A phenylalanine at the end of a helix stands out in this site on an EF hand domain-containing protein from Nocardia. In the starting model, a nanobody surrounds it with residues from CDR1, CDR2 and the framework, while CDR3 lies against neighbouring helices. All structures and binding effects described here are computed, and none has been measured.

Target sequence: MATGHNYEAIFRVYDTDDSGYLDRDELAAMLREFGATTGTDQFMTDLDLDRNGKLTYSEFAKLCDHLFTSEK

Starting nanobody: EVKLVESGGGLVQPGGSLRLSCAASGSGYLPVLMGWYRQTPGKQRDLVADILFGVLTNYGDSVKGRFTISRDNTKNTVYLQMNSLKPEDTAVYYCYGKDILLRDYWGQGTQVTVSS

This is the structural model for those sequences.
Amino acid sequence: MATGHNYEAIFRVYDTDDSGYLDRDELAAMLREFGATTGTDQFMTDLDLDRNGKLTYSEFAKLCDHLFTSEK
Amino acid sequence: EVKLVESGGGLVQPGGSLRLSCAASGSGYLPVLMGWYRQTPGKQRDLVADILFGVLTNYGDSVKGRFTISRDNTKNTVYLQMNSLKPEDTAVYYCYGKDILLRDYWGQGTQVTVSS
């Protein structure tokens, strides 16, 4: 069962400058950590993120909820 | 294409331990949610444990305190350390993954049998 209300622990791992957002560099670090072969530009496009490339906690939490609740 | 490959299953005595491994490989987005489900004949697959971004863990009630999930993000490999095994843990264990675009991936399954 997903614990979708406590994604702050994950978010804090990647929000290394403590800005309250995951910026392009932090997202790139996340992608590299998971061995992704898709670059940050393609990732931003695929997730329909805005042009400044920032992901708020609210947006991140919504994504994590979908990861746990979407049908397999 | 992403591929999940399990290893580590087998036959073990009650009270024993096993460590399962599941390596994710391929091109594109690798899973950010990985874990293990198990299935006995005639029943649905039940969540054993999963781990999100290598950080947030979740366990089925029947395995809490006995099983530990972890992930080595540099190897894209998830591990399930199974201790204090009981006959009721006998099942086919399937590696499971979900990527950031919500696509599901399943391994082929590995048999774990706990029997005296």

Numbering runs sequentially along each chain and follows no antibody scheme. The phenylalanine is the target's Phe34. Mutations are always in the binder, and each variant is compared with the baseline, the best design so far.

## Variant 1: all three CDRs

What does Gly28→Thr/Leu33→Lys/Asp104→Ser do to predicted affinity? It reduces it. In the baseline, Gly28 grazes the target's Ala36 and Thr38, Leu33 rests on its Phe68, and Asp104 meets its Lys72. The variant cannot be placed reliably. A charge beside Phe68 may be costly, but the three effects cannot be separated.

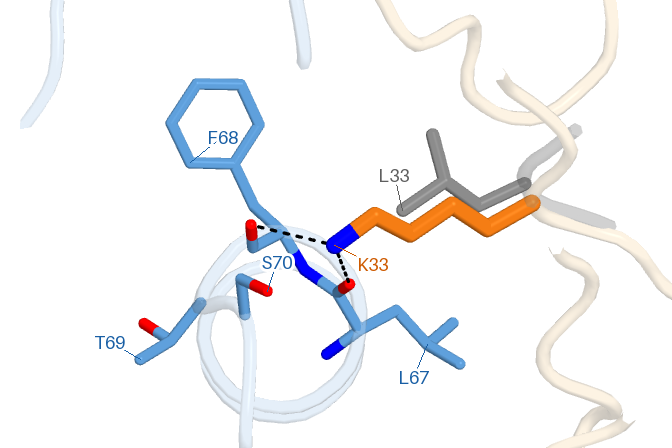
Leu33→Lys near the target's Leu67 and Phe68, with the old side chain gray, the new one orange and target residues blue. In every panel, a dashed line is a polar contact in that particular model; the text goes by what most predictions agree on, which may be fewer bonds.

## Variant 2: positions 56 and 101

Does Leu56→Lys/Leu101→Pro do anything to predicted binding? Yes, it weakens it, and the binding mode becomes uncertain. Leu56 in CDR2 normally covers the target's Tyr7, Ile10 and Phe68, while Leu101 in CDR3 touches its Asp46. Lysine may suit that oily patch poorly, or proline may distort CDR3.

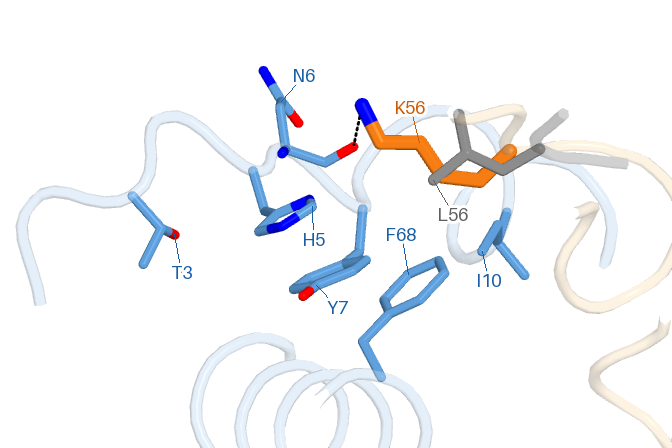
Leu56→Lys beside the target's Tyr7, Ile10 and Phe68.

## Variant 3: two CDR2 leucines

How does Leu52→Glu/Leu56→Tyr rate? Very harmful, by prediction. Both leucines lie against the target's Tyr7, Ile10 and Phe68, and Leu52 also reaches its Cys64. No dependable model of the complex emerges. Burying a carboxylate among these side chains is a plausible cause, though tyrosine's bulk could contribute.

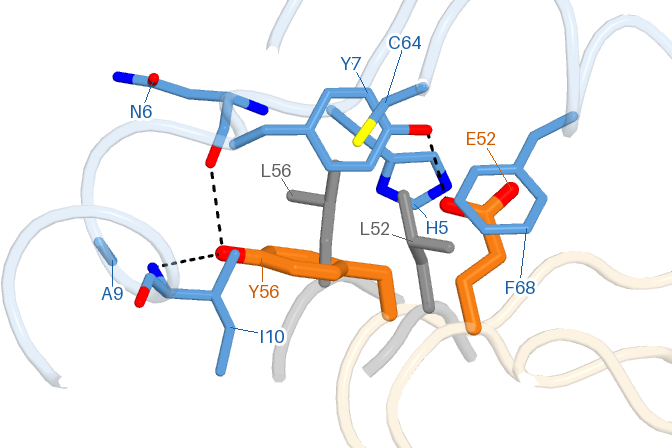
Leu52→Glu/Leu56→Tyr with the target's Tyr7, Ile10, Cys64 and Phe68.

## Variant 4: positions 29 and 58

Good or bad for predicted binding: Tyr29→Met/Asn58→Glu? Good, and this becomes the baseline. In CDR1, Met29 keeps tyrosine's contacts with the target's Leu31 and Phe43 but gives up its Thr38 and a hydrogen bond to its Asp46. Glu58 brushes the target's His5 and Phe68, where asparagine had no steady partner. The binder's Leu101 also shifts from the target's Asp46 to Phe43. Flexible methionine may fit this hydrophobic spot better, but either mutation could supply the gain.

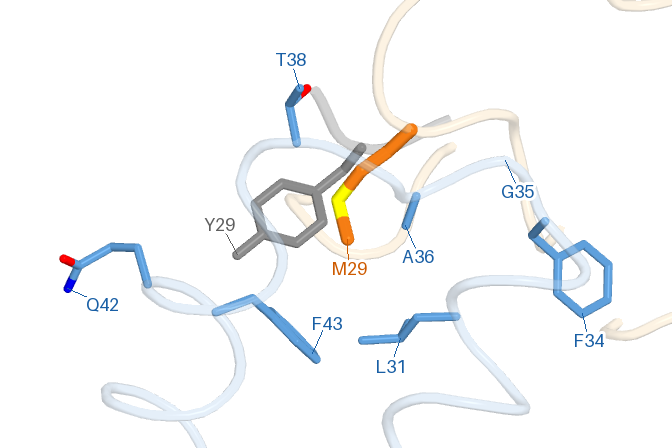
Tyr29→Met near the target's Leu31, Thr38 and Phe43.

## Variant 5: position 102

What happens to predicted affinity with Leu102→Trp? It falls. Tryptophan in CDR3 touches the target's His66 and Leu67, just as leucine does. Elsewhere, the binder's Met29 loses the target's Leu31, and Asp104 loses the target's Lys72. The larger ring may nudge the binder out of position without finding a new partner.

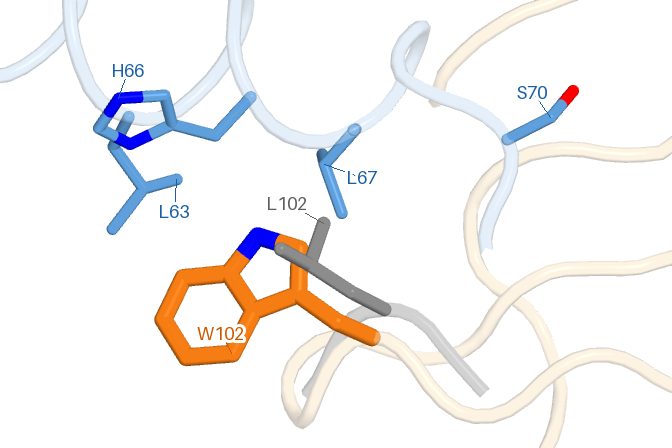
Leu102→Trp against the target's His66 and Leu67.

## Variant 6: position 30

Does Leu30→Gly change predicted binding at all? Not really, and the baseline stays. Leucine lies on the target's Phe34 and Gly35 and forms a backbone hydrogen bond with Phe34, whereas glycine only skims them. In exchange, the binder's Gly28 hydrogen-bonds to the target's Thr37, and Met29 reaches the target's Gly39. CDR1 seems to trade one grip for a comparable one.

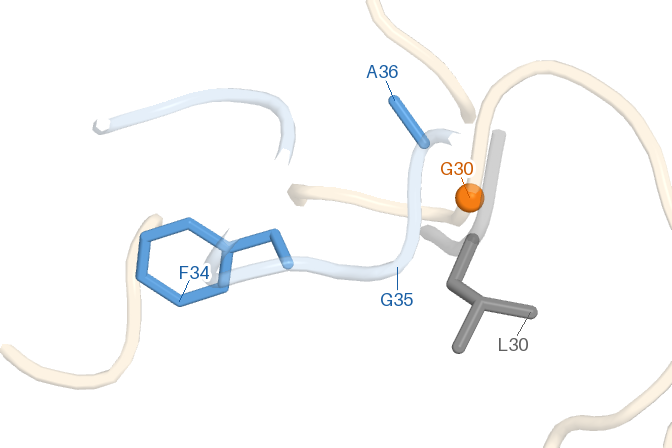
Leu30→Gly beside the target's Phe34, Gly35 and Ala36.

## Variant 7: positions 55, 96 and 100

How should Val55→Phe/Tyr96→Leu/Ile100→Val be rated? Harmful, most likely. Phe55 keeps the target's Ile10 but loses its Ala9, and Leu96 lacks tyrosine's contact with the target's Lys72. Val100 still meets the target's Phe43 and Leu63, with less hydrocarbon than isoleucine offers. The hydrogen bond from framework Asn73 to the target's Glu33 also goes. No single mutation can be blamed.

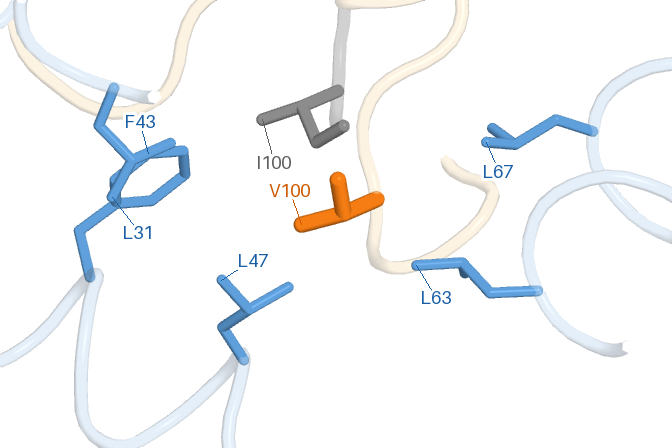
Ile100→Val among the target's Leu31, Phe43, Leu63 and Leu67.

## Variant 8: position 53

Is Phe53→Val good or bad for binding? Very bad, the prediction says. This CDR2 ring sits in a pocket formed by the target's Ile10, Met30, Phe34 and Phe60. With valine, the binder has no trustworthy placement. The short side chain probably cannot span the pocket, which suggests that the ring is an anchor.

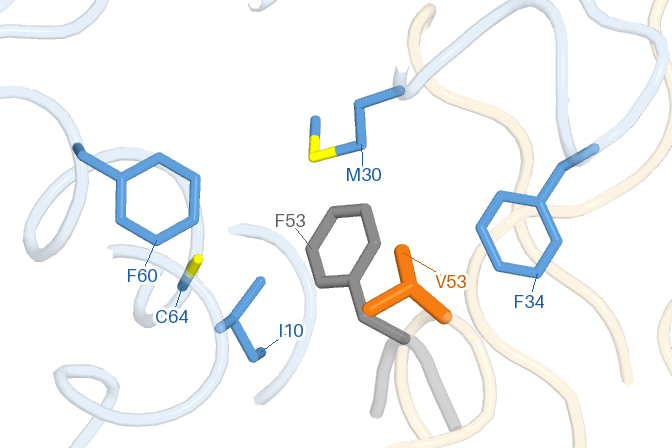
Phe53→Val amid the target's Ile10, Met30, Phe34 and Phe60.

## Variant 9: two CDR3 positions

What does Ile100→Phe/Leu102→Trp do to computed affinity? It lowers it. Phe100 adds the target's Met30 and Leu31 to isoleucine's partners, while Trp102 adds the target's Leu63 and a hydrogen bond to its His66. The binder's Asp104 loses the target's Lys72. The richer contacts do not explain the decline. Since Trp102 is unfavorable alone, Phe100 need not be at fault.

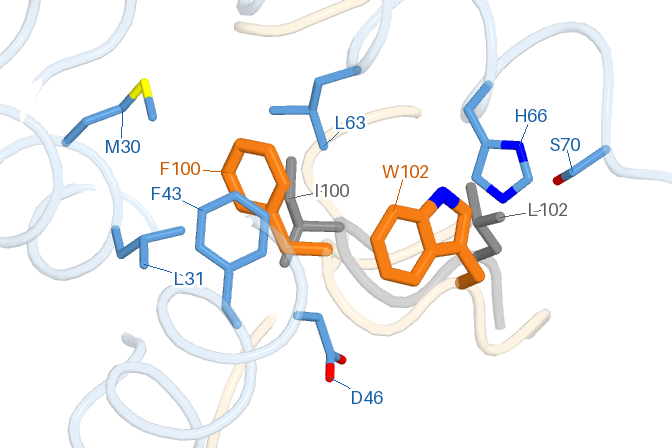
Ile100→Phe/Leu102→Trp with the target's Met30, Leu31, Phe43, Leu63 and His66.

## Variant 10: positions 53, 96 and 98

Does Phe53→Tyr/Tyr96→Gln/Lys98→Gly affect modelled binding? Yes, it weakens it. Tyr53 occupies the same pocket as phenylalanine, and Gln96 still meets the target's Lys72. Gly98, however, loses lysine's hydrogen bond to the target's Ser70 and most of its contact with the target's Leu67. That loss could account for the result, as could a hydroxyl in the nonpolar pocket.

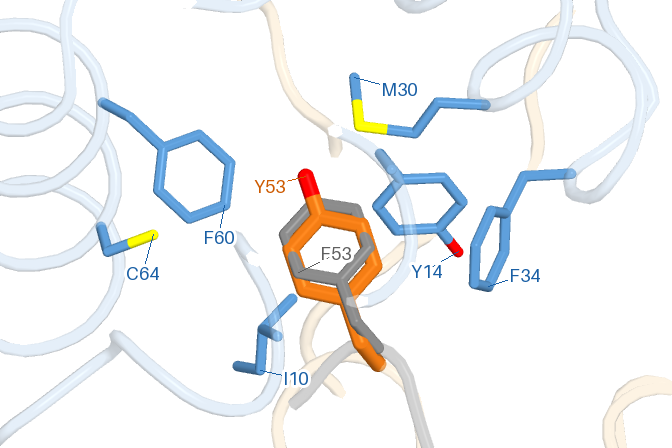
Phe53→Tyr amid the target's Ile10, Tyr14, Met30, Phe34 and Phe60.

## Variant 11: position 31

How does Pro31→Ala rate for binding? Harmful, in the model. Either residue makes only glancing contact with the target's Phe34, but the binder's neighbouring Leu30 loses its backbone hydrogen bond to that residue. Proline's rigid ring probably helps by holding CDR1 in shape.

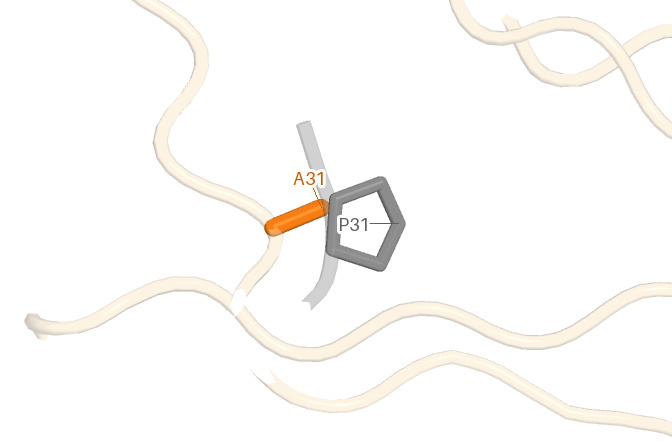
Pro31→Ala, with no target residue close enough to be drawn.

## Variant 12: position 102 again

Good or bad for predicted binding: Leu102→Arg? Bad. Arginine keeps leucine's contacts with the target's His66 and Leu67. Yet the binder's Tyr37 and Tyr96 lose the target's Lys72, and Met29 loses the target's Leu31. As with tryptophan, a longer side chain seems to disturb contacts elsewhere, and here repulsion from Lys72 may add to the cost.

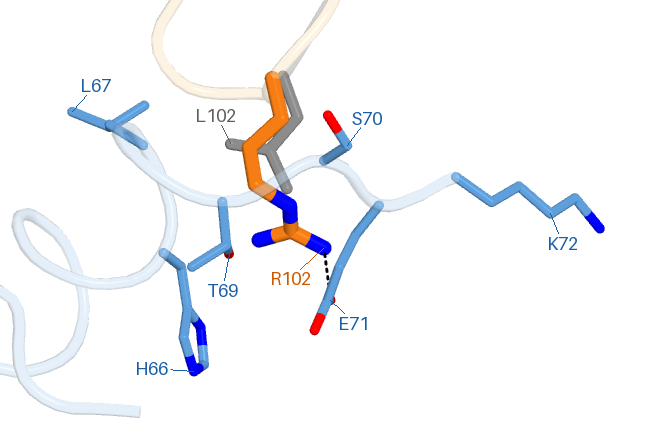
Leu102→Arg near the target's His66, Leu67 and Lys72.

## Variant 13: positions 30, 54 and 100

What does Leu30→Gly/Gly54→Leu/Ile100→Phe do to predicted affinity? It raises it, and all three are carried forward. Gly30 loosens its hold on the target's Phe34, while Leu54 reaches that ring from a previously idle CDR2 position. Phe100 keeps the target's Phe43 and Leu63 and adds its Leu31, Cys64 and Leu67. The binder's Gly28 gains backbone hydrogen bonds to the target's Thr37 and Thr38, although some CDR2 contacts with the target's Ala9 and Ile10 lapse. Gly30 alone is neutral, so the gain plausibly comes from the added hydrophobic packing or from the combination.

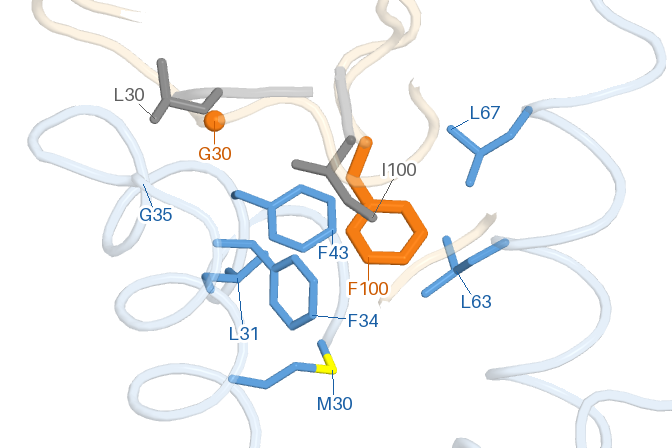
Ile100→Phe/Leu30→Gly with the target's Leu31, Phe34, Phe43, Leu63 and Leu67.

## Variant 14: positions 50 and 100

Does Asp50→Glu/Phe100→Lys do anything to expected binding? Yes, it weakens it sharply, leaving no credible bound arrangement. Asp50 in CDR2 only grazes the target's Phe68, whereas Phe100 is enclosed by hydrophobic target residues. A lysine charge buried there is the likelier cause, though it is not tested alone.

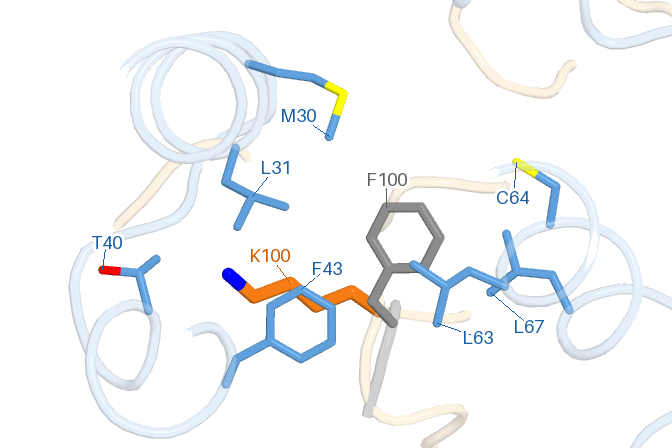
Phe100→Lys laid onto the baseline's pose, among the target's Leu31, Phe43, Leu63 and Leu67.

## Variant 15: position 104

How does Asp104→Ser rate on its own? Beneficial, most likely, and it joins the baseline. Serine keeps aspartate's contact with the target's Lys72, and the binder's Leu102 now reaches the target's Ser70. Removing an acid beside a lysine might seem costly, but the target's Glu71 is also nearby, and a small neutral residue may let CDR3 settle closer. Variant 1 includes this mutation too, so its decline probably reflects the other mutations or the older baseline.

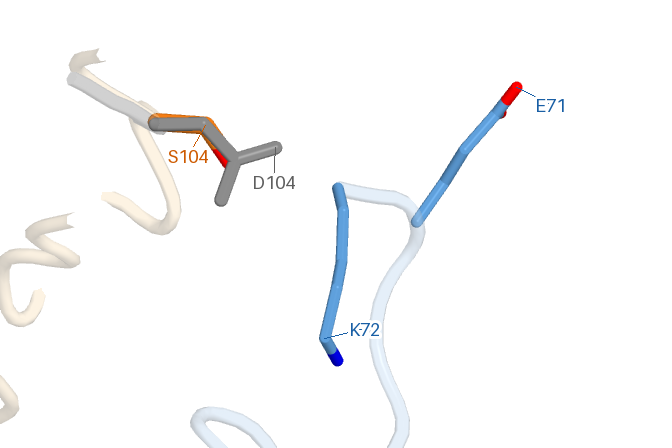
Asp104→Ser beside the target's Glu71 and Lys72.

## Variant 16: positions 30 and 102

Good or bad for predicted binding: Gly30→Ser/Leu102→Ile? Very bad. Ser30 restores the backbone hydrogen bond to the target's Phe34, but Gly28 loses its bonds to the target's Thr37, and Met29 loses the target's Gly39. Ile102 keeps the target's His66 and Leu67 but lets go of its Ser70. A similar CDR1 trade is neutral in variant 6, so these contacts do not fully explain such a large drop.

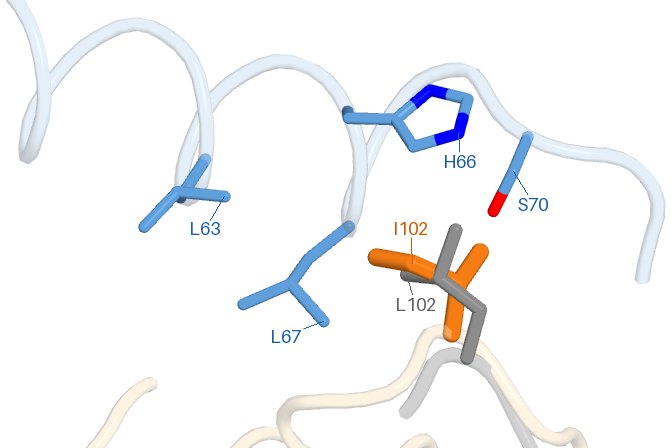
Leu102→Ile near the target's Leu63, His66, Leu67 and Ser70.

## What the target wants

The best design is variant 15, carrying Tyr29→Met/Leu30→Gly/Gly54→Leu/Asn58→Glu/Ile100→Phe/Asp104→Ser. It is predicted to bind far better than the start, with moderate confidence in the modelled interface.

Final nanobody: EVKLVESGGGLVQPGGSLRLSCAASGSGMGPVLMGWYRQTPGKQRDLVADILFLVLTEYGDSVKGRFTISRDNTKNTVYLQMNSLKPEDTAVYYCYGKDFLLRSYWGQGTQVTVSS

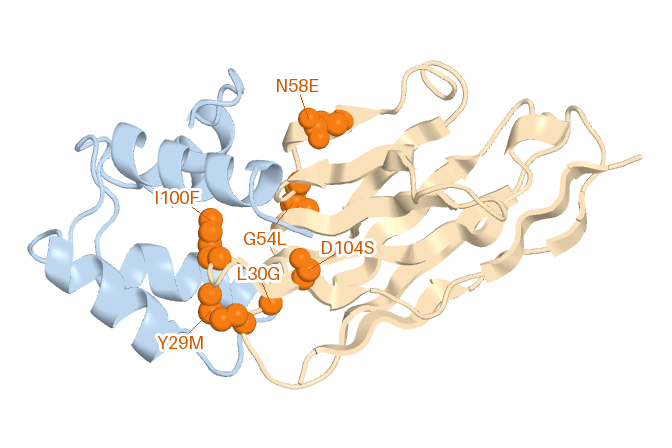
The final complex, with the target pale blue, the binder pale orange and side chains that differ from the start as orange spheres.

The predictions favor a hydrophobic core built on two binder rings. Phe53 fills the pocket beside the target's Phe34, and Phe100 lies between the target's Phe43 and Leu67. Around them, Leu52 and Leu56 cover the target's Tyr7 and Phe68, Leu54 meets its Phe34, and Met29 meets its Leu31 and Phe43. Of these, only Phe53 is tested alone.

At the edges, the predictions favor Pro31 to shape CDR1, with Gly28 and Gly30 accompanying backbone bonds to the target's Thr37 and Thr38. In CDR3 they favor leucine at 102 and a small neutral serine at 104, with Lys98 hydrogen-bonding to the target's Ser70. They argue against shrinking Phe53, enlarging Leu102, or placing charges at the hydrophobic positions 33, 52, 56 and 100, although each of those charges is tried only alongside other mutations.